Designing a minibinder for ribosomal protein uS15

A protein surface that mixes oily, polar and charged side chains poses a chemical problem: a binder has to match its shape while making up for the water it displaces. The target here is bacterial small ribosomal subunit protein uS15, and the binder is a helical minibinder of 87 residues. All structures and binding effects described here come from computation, not measurement.

Target sequence: MALSKETTAATVKQYGVKDTDTGNVKVQIALLTQRVAQLTAHSKAFPKDACGKRALLKVVGQRRKMLRYFERTDLEGYRAFIKELGLRK

Starting binder: SEALARLEPTVLLIADVYLMRYLDEHGGDRERSEEEMKAIIERIRELMIQWAKDNGIDPDDPDVQATIEGVLQAAWTLMEILNEHNQ

In silico complex, binder last:
Amino acid sequence: MALSKETTAATVKQYGVKDTDTGNVKVQIALLTQRVAQLTAHSKAFPKDACGKRALLKVVGQRRKMLRYFERTDLEGYRAFIKELGLRK
Amino acid sequence: SEALARLEPTVLLIADVYLMRYLDEHGGDRERSEEEMKAIIERIRELMIQWAKDNGIDPDDPDVQATIEGVLQAAWTLMEILNEHNQ
């Protein structure tokens, strides 16, 4: 499913209201997640596009690094983010 | 509604954050069987449905179901690509 302009704007509004490092890192993770979804849909539609798959894997790695950075540098903020999503440890 | 507008970005985050944490805790990017992939998808589905209920969103609404299923299909495709990469 392709992301709408309204969905992207809602994500920025929801997580980007604060001008803090925590708010910034959550916006970055949310935007990378949306890009992973777009690149995944592309790779499903064009399974022989190796360049597209390489781009997807790069963004997945970037998001994974950002999530680890969030946990390492602001454990309380990370736990609140996980709780907000309804995820358990 | 405002909660409904947050549905798609939130279930995308649920799927991706759950998956990344799962991979870090269970052997990294190693190749995963179809059985394990199905279990991951079903757990993510449960979390999405619970989030919807907790936010006053009817999980039986066809538009809500379509959004959830679309994100789950994307998560499945991503895991297939990761398996292909890790062979």

Each candidate adds one mutation to the incumbent, the best design so far, and is compared with it. The starting binder is the first incumbent.

1. Is Arg6 to Lys beneficial, detrimental or neutral? Prediction: neutral. In the binder's first helix, Arg6 rests against target Gln14, while the shorter lysine keeps the positive charge but finds no lasting partner. That contact seems to count for little, and the starting binder stays.

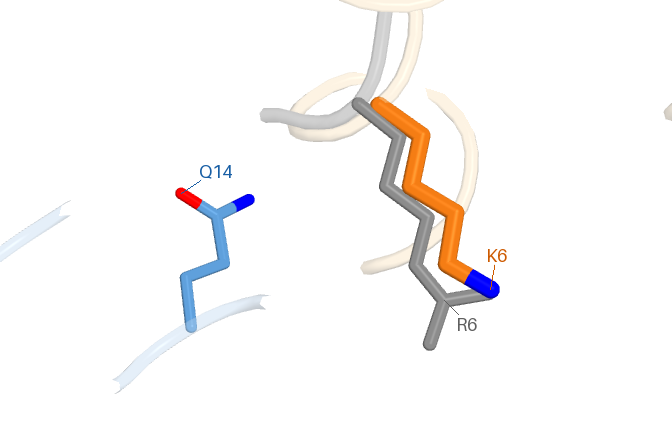
Arg6 to Lys near target Gln14, with the old side chain in gray, the new one in orange and target residues in blue. Only one of the repeated predictions is pictured each time, with dashes for its possible hydrogen bonds; the text follows the consensus of the predictions, so the two can differ.

2. Does Leu13 to Ala affect how the binder holds the target? Prediction: it seems to, as binding weakens. Leu13, also in the first helix, fits among target Tyr15, Ala30, Thr33 and Leu85. Alanine reaches only Leu85, probably leaving a largely hydrophobic pocket underfilled. Binder Arg21 also loses its hydrogen bond to target Tyr78, and binder Asp29 its salt bridge to target Arg64. Leucine stays.

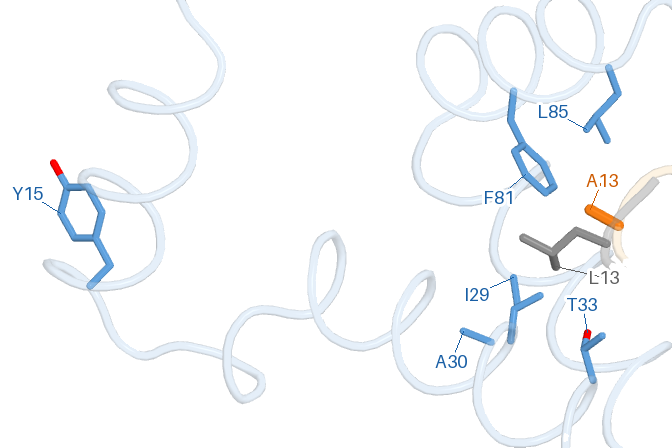
Leu13 to Ala among target Tyr15, Ile29, Ala30, Thr33, Phe81 and Leu85.

3. What does Ala74 to Asn do to binding? Prediction: it greatly enhances binding. From the binder's third helix, Ala74 only grazes target Thr40. Asparagine lies against target Ala37 and Thr40 and hydrogen-bonds to the backbone of Ala37. The gain plausibly comes from an amide that reaches across the gap and finds a polar partner there. This candidate becomes the incumbent.

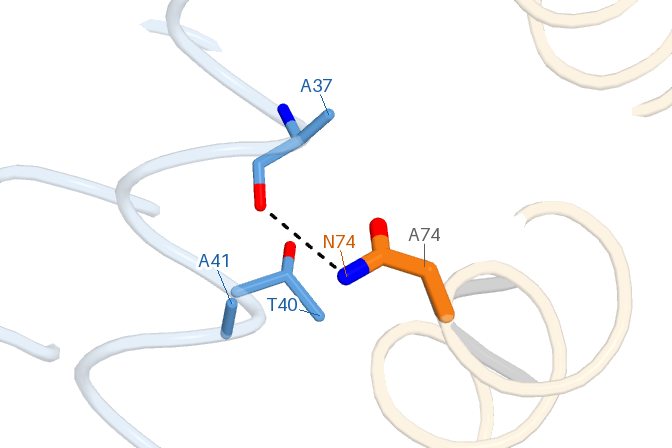
Ala74 to Asn beside target Ala37, Thr40 and Ala41.

4. Does Gly28 to Glu make the complex less stable? Prediction: no, stability is about the same. Gly28, in a binder loop, hardly meets target Arg64, whereas glutamate lies against it and forms a salt bridge. Binder Trp51 also gains contact with target Leu85. The new ion pair may only just repay the cost of shedding water and ordering a flexible side chain. Glycine is kept.

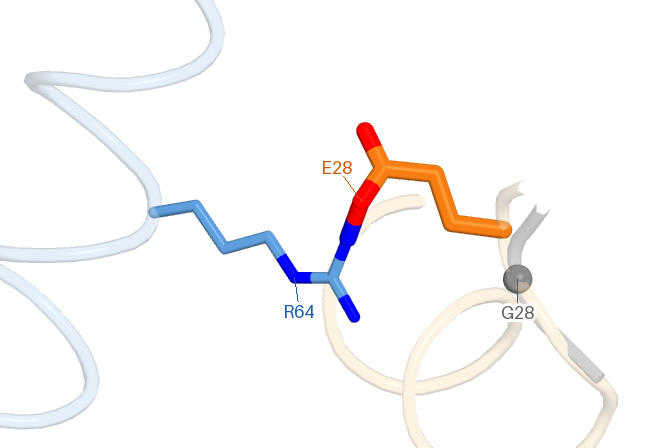
Gly28 to Glu near target Arg64.

5. Which label fits His85 to Lys: beneficial, detrimental or neutral? Prediction: detrimental. Both side chains touch target Leu57 from the end of the binder's third helix, but binder Arg21 loses its hydrogen bond to target Tyr78. A compact ring may suit the leucine better than a charged, flexible chain, though the contacts leave the cause unclear. Histidine remains.

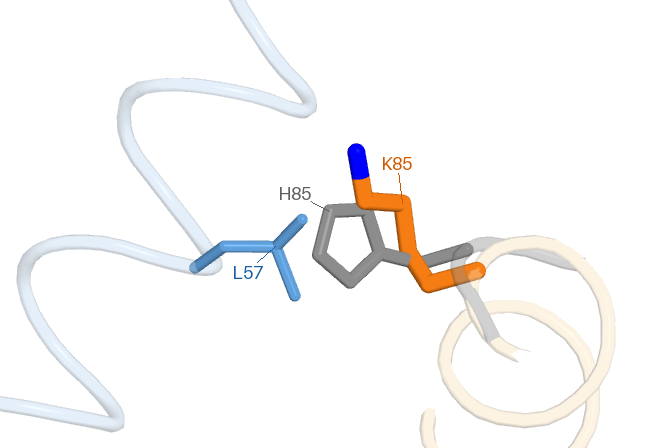
His85 to Lys beside target Leu57.

6. Does Leu13 to Phe have any effect on binding? Prediction: it seems to, with binding much weaker. In this incumbent, binder Leu13 is surrounded by target Tyr15, Ile29, Ala30, Thr33, Phe81 and Leu85. Phenylalanine keeps all of these except Thr33. Since alanine also fares poorly, the pocket appears to select for size and shape, and a rigid ring may fit less well than branched leucine. The mutation is dropped.

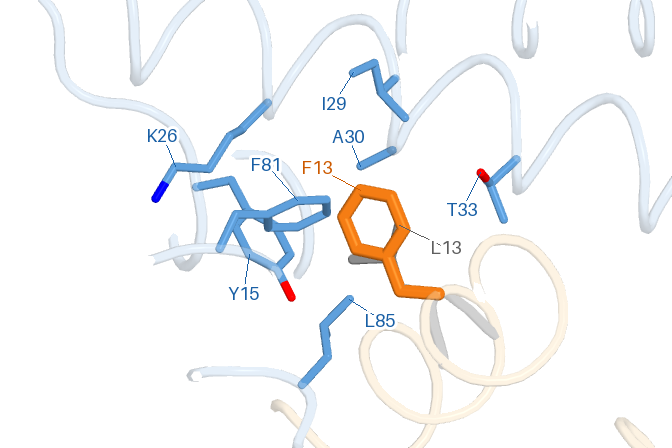
Leu13 to Phe among target Tyr15, Ile29, Ala30, Thr33, Phe81 and Leu85.

7. What happens to binding when Met20 changes to Asp? Prediction: binding improves. Met20, in the binder's first helix, stretches across target Val60, Arg63, Arg64 and Leu67. Aspartate keeps only the Leu67 contact but adds a salt bridge to target Arg68. Among so many arginines, a negative charge seems worth more than methionine's broader packing. Asp20 joins Asn74 in the incumbent.

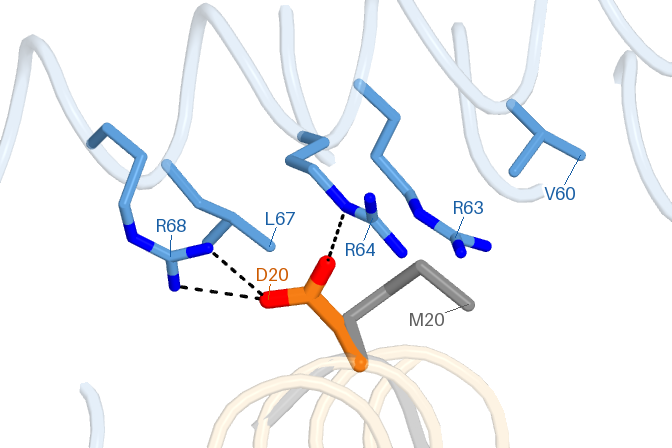
Met20 to Asp with target Val60, Arg63, Arg64, Leu67 and Arg68.

8. Does Asp20 to Leu make the association less stable? Prediction: yes, far less stable. Leucine touches target Arg63 and Arg64 as well as Leu67, but gives up the salt bridge to target Arg68. Both methionine and leucine thus trail aspartate, which suggests that complementary charge matters more here than hydrophobic coverage. Aspartate stays.

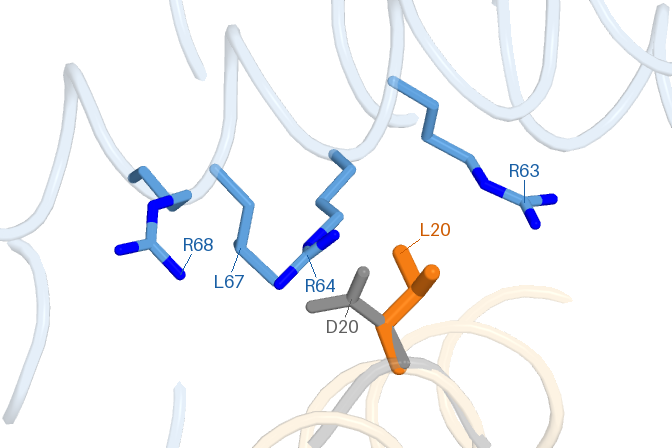
Asp20 to Leu with target Arg63, Arg64, Leu67 and Arg68.

9. Is Glu84 to Gln helpful, harmful or neutral? Prediction: neutral. Glu84, in the binder's third helix, forms a salt bridge with target Lys53, which the uncharged glutamine only brushes. Water may compete well enough for these charges that pairing them adds little. The incumbent is unchanged.

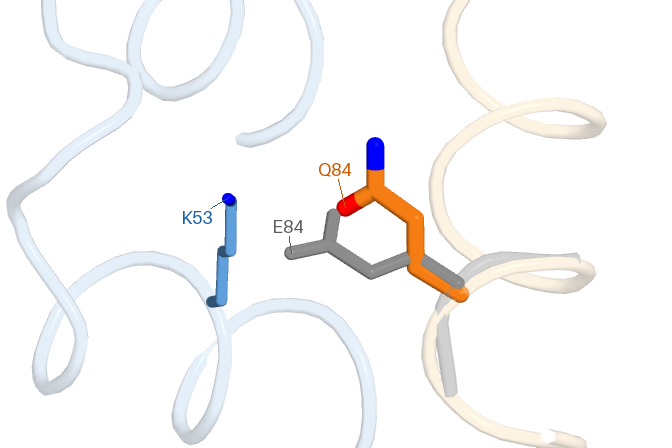
Glu84 to Gln near target Lys53.

10. Does Leu47 to Met affect binding? Prediction: it doesn't appear to. From the binder's second helix, either side chain meets Leu87 in a loop near the target's end. The two are hydrophobic and similar in volume, which probably makes them interchangeable here. Leucine is retained.

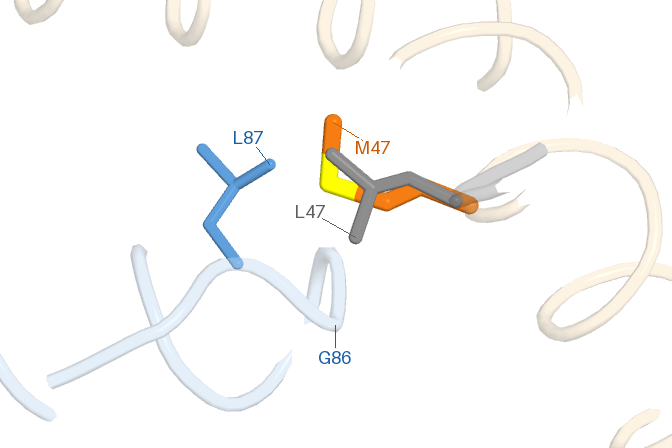
Leu47 to Met beside target Gly86 and Leu87.

11. What does Leu23 to Arg do to binding? Prediction: it leaves binding about the same. Leu23, in the binder's first helix, scarcely reaches target Arg64, and arginine puts a like charge close to it. Elsewhere, binder Glu2 and Asp29 gain salt bridges to target Lys13 and Arg64, respectively, and binder Leu78 meets target Val36. These gains may offset the repulsion. The mutation is not carried forward.

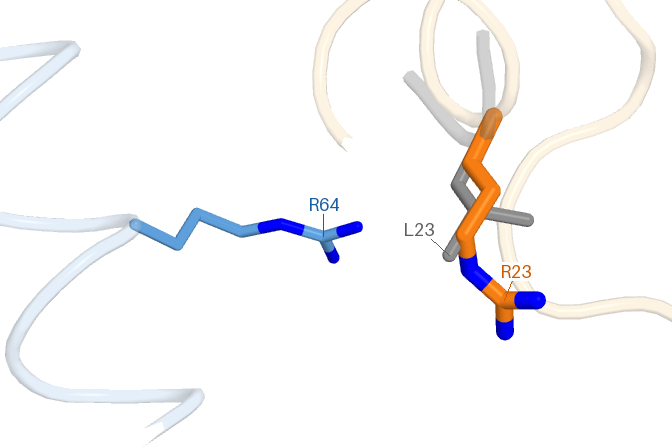
Leu23 to Arg near target Arg64.

12. Is the complex less stable after Arg21 to Met? Prediction: no, stability hardly changes. Arg21, in the binder's first helix, hydrogen-bonds to target Tyr78 and leans on target Ile82. Methionine instead settles against target Leu87 and Lys89. New packing at the target's tail apparently makes up for the lost contacts, and the incumbent keeps arginine.

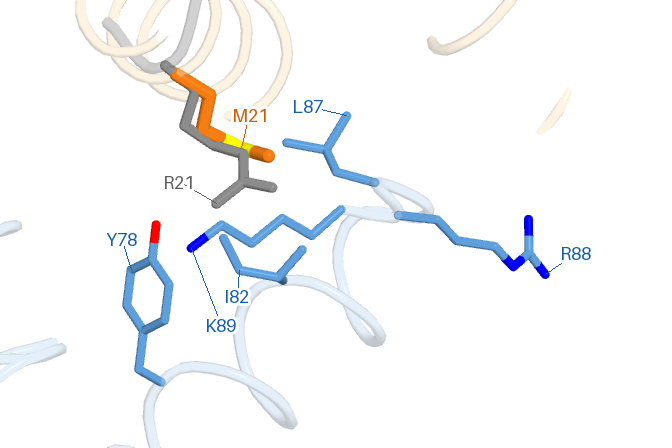
Arg21 to Met with target Tyr78, Ile82, Leu87, Arg88 and Lys89.

13. With Asp20 now in the binder, is Leu13 to Phe beneficial, detrimental or neutral? Prediction: detrimental. This time both side chains touch the same target residues, Tyr15, Ile29, Ala30, Phe81 and Leu85, so a change of partners cannot explain the loss. The penalty is smaller than before, but its return supports the idea of a shape mismatch. Leucine stays again.

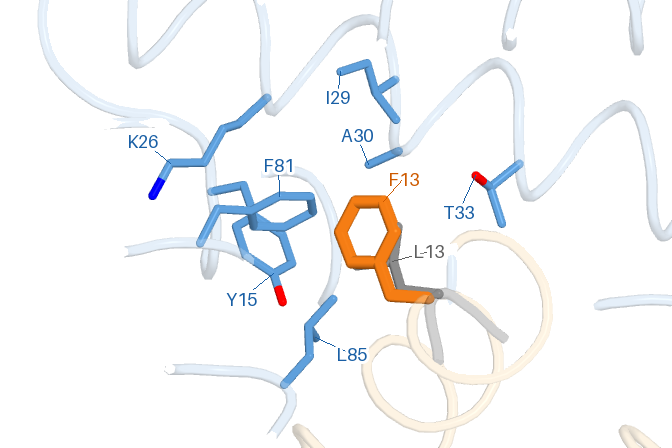
Leu13 to Phe with target Tyr15, Lys26, Ile29, Ala30, Thr33, Phe81 and Leu85.

14. Does Thr77 to Gln alter how well the binder binds? Prediction: apparently not. Thr77, in the binder's third helix, touches target Thr40 and Lys44, while glutamine keeps only Lys44. Meanwhile, binder Ile81 picks up target Thr40, binder Glu80 forms a salt bridge with target Lys44, and binder Arg21 hydrogen-bonds to the backbone of target Lys89. The trade looks even, and threonine remains.

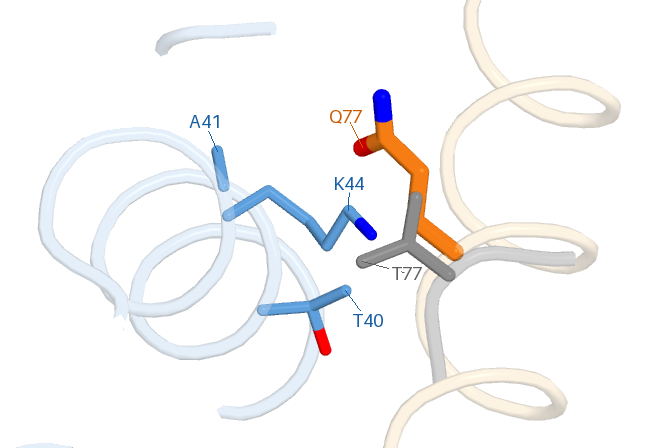
Thr77 to Gln beside target Thr40, Ala41 and Lys44.

15. What is the effect of Asp20 to Pro? Prediction: it severely impairs binding. Binder Asp20 touches target Leu67 and pairs with target Arg68, but the proline candidate cannot be placed reliably on the target, so its contacts are unknown. Proline lacks both the negative charge and the backbone NH that a helix uses for hydrogen bonding, and either loss could contribute. Aspartate is kept.

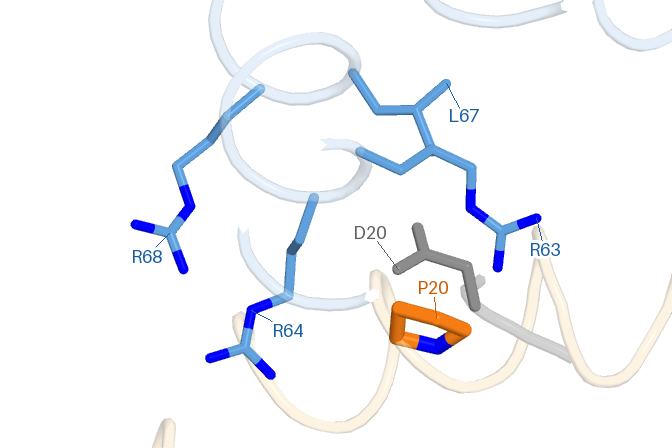
Asp20 to Pro with target Arg63, Arg64, Leu67 and Arg68.

16. Does Asp24 to Glu make the association less stable? Prediction: no, it is about as stable as before. In this incumbent, Asp24 of the binder's first helix only skims target Arg68. The longer glutamate forms salt bridges with target Arg64 and Arg68, yet brings no clear benefit, perhaps because its extra flexibility costs more to restrain. The incumbent stands.

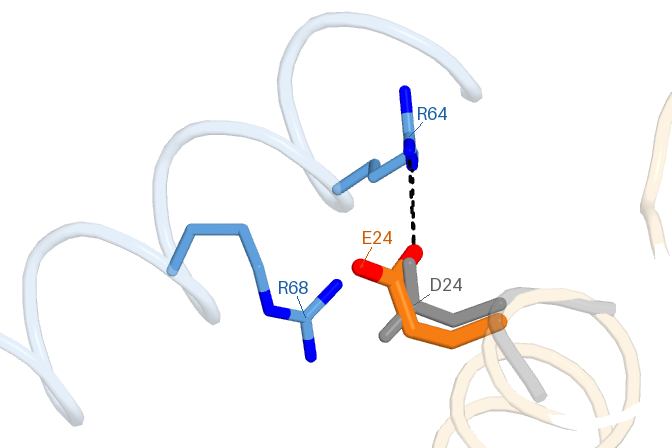
Asp24 to Glu near target Arg64 and Arg68.

17. Does Asp16 to Gly count as beneficial, detrimental or neutral? Prediction: beneficial. Asp16, in the binder's first helix, touches target Thr33 and forms a salt bridge with target Arg63, which glycine barely reaches. However, binder Asp20 now lies against Arg63 and takes over the salt bridge, and binder Val17 gains contact with target Leu67. Glycine usually destabilizes a helix, but removing this side chain may let its neighbors fit better and ease repulsion between nearby acids. Gly16 enters the incumbent.

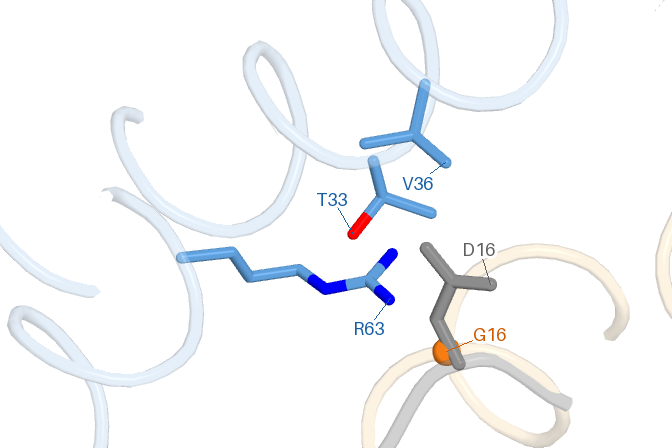
Asp16 to Gly with target Thr33, Val36 and Arg63.

18. Does Val71 to Ile make a difference to binding? Prediction: it doesn't seem to. Val71, in the binder's third helix, just grazes target Met1, and the larger isoleucine makes fuller contact. Binder Leu12 also gains target Thr33, Gln34 and Ala37. A chain end may be too mobile to offer much grip, but why the other additions bring no benefit is unclear. Valine stays.

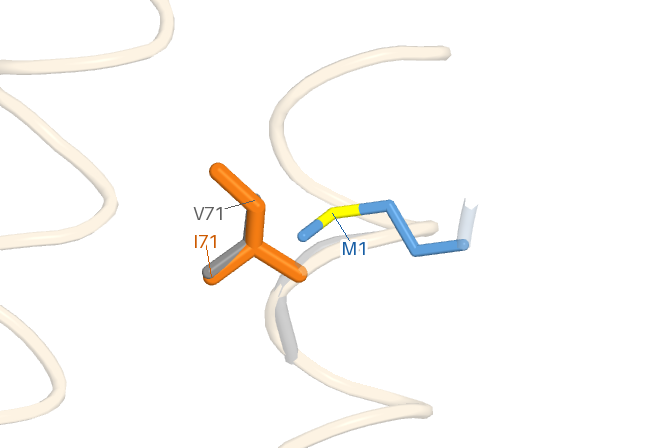
Val71 to Ile near target Met1.

19. What does Leu78 to Phe do to binding? Prediction: it leaves binding essentially unchanged. Either side chain in the binder's third helix covers target Leu56 and Val60, and with phenylalanine, binder Ile81 also touches target Lys53. This hydrophobic patch seems more tolerant of a ring than the pocket around binder Leu13. The incumbent keeps leucine.

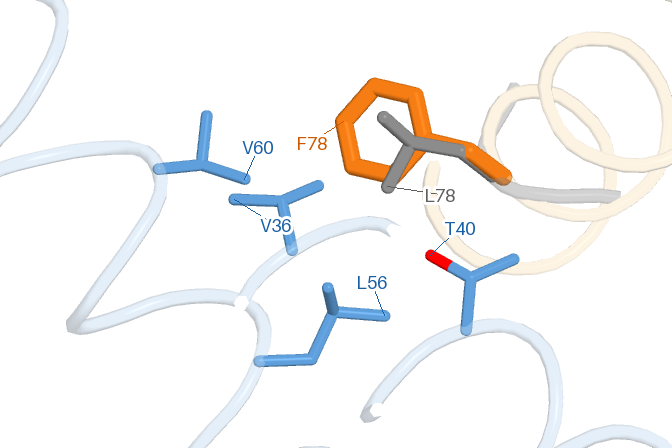
Leu78 to Phe with target Val36, Thr40, Leu56 and Val60.

The best design of the series is candidate 17, which combines Ala74 to Asn, Met20 to Asp and Asp16 to Gly. It is predicted to bind far better than the starting binder, and its interface is modelled with confidence.

Final binder: SEALARLEPTVLLIAGVYLDRYLDEHGGDRERSEEEMKAIIERIRELMIQWAKDNGIDPDDPDVQATIEGVLQNAWTLMEILNEHNQ

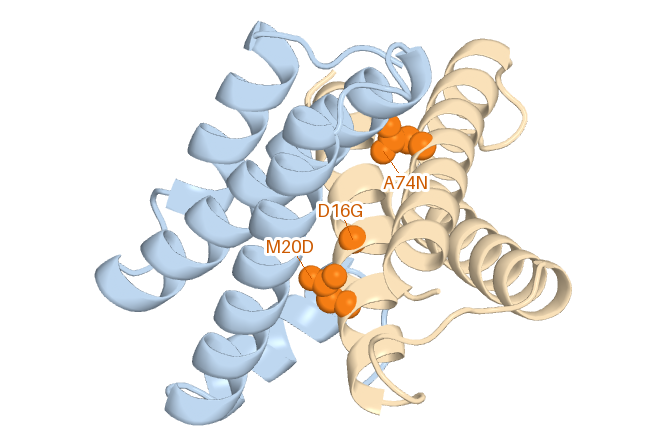
The final complex, with the target in pale blue, the binder in pale orange and the side chains that differ from the start as orange spheres.

For this target, the predictions favor a binder whose first and third helices carry the interface. On the first, position 13 prefers leucine to either alanine or phenylalanine in the pocket lined by target Tyr15, Ile29, Ala30, Phe81 and Leu85, while binder Ile14 and Val17 extend the hydrophobic face. Position 20 favors aspartate, facing target Arg63, Arg64 and Arg68. With that acid in place, position 16 does better as glycine than as another aspartate.

On the third helix, the predictions favor asparagine at position 74, where it can hydrogen-bond to the backbone of target Ala37. Binder Leu78, Ile81 and His85 cover the hydrophobic patch of target Leu56, Leu57 and Val60, and position 78 accepts phenylalanine too.

The predictions argue against shrinking or enlarging binder Leu13, against a hydrophobic residue or proline at position 20, and against lysine at position 85. Salt bridges gained at binder positions 24 and 28, or lost at 84, barely move predicted binding, so where a charge sits appears to matter more than how many pairs it forms.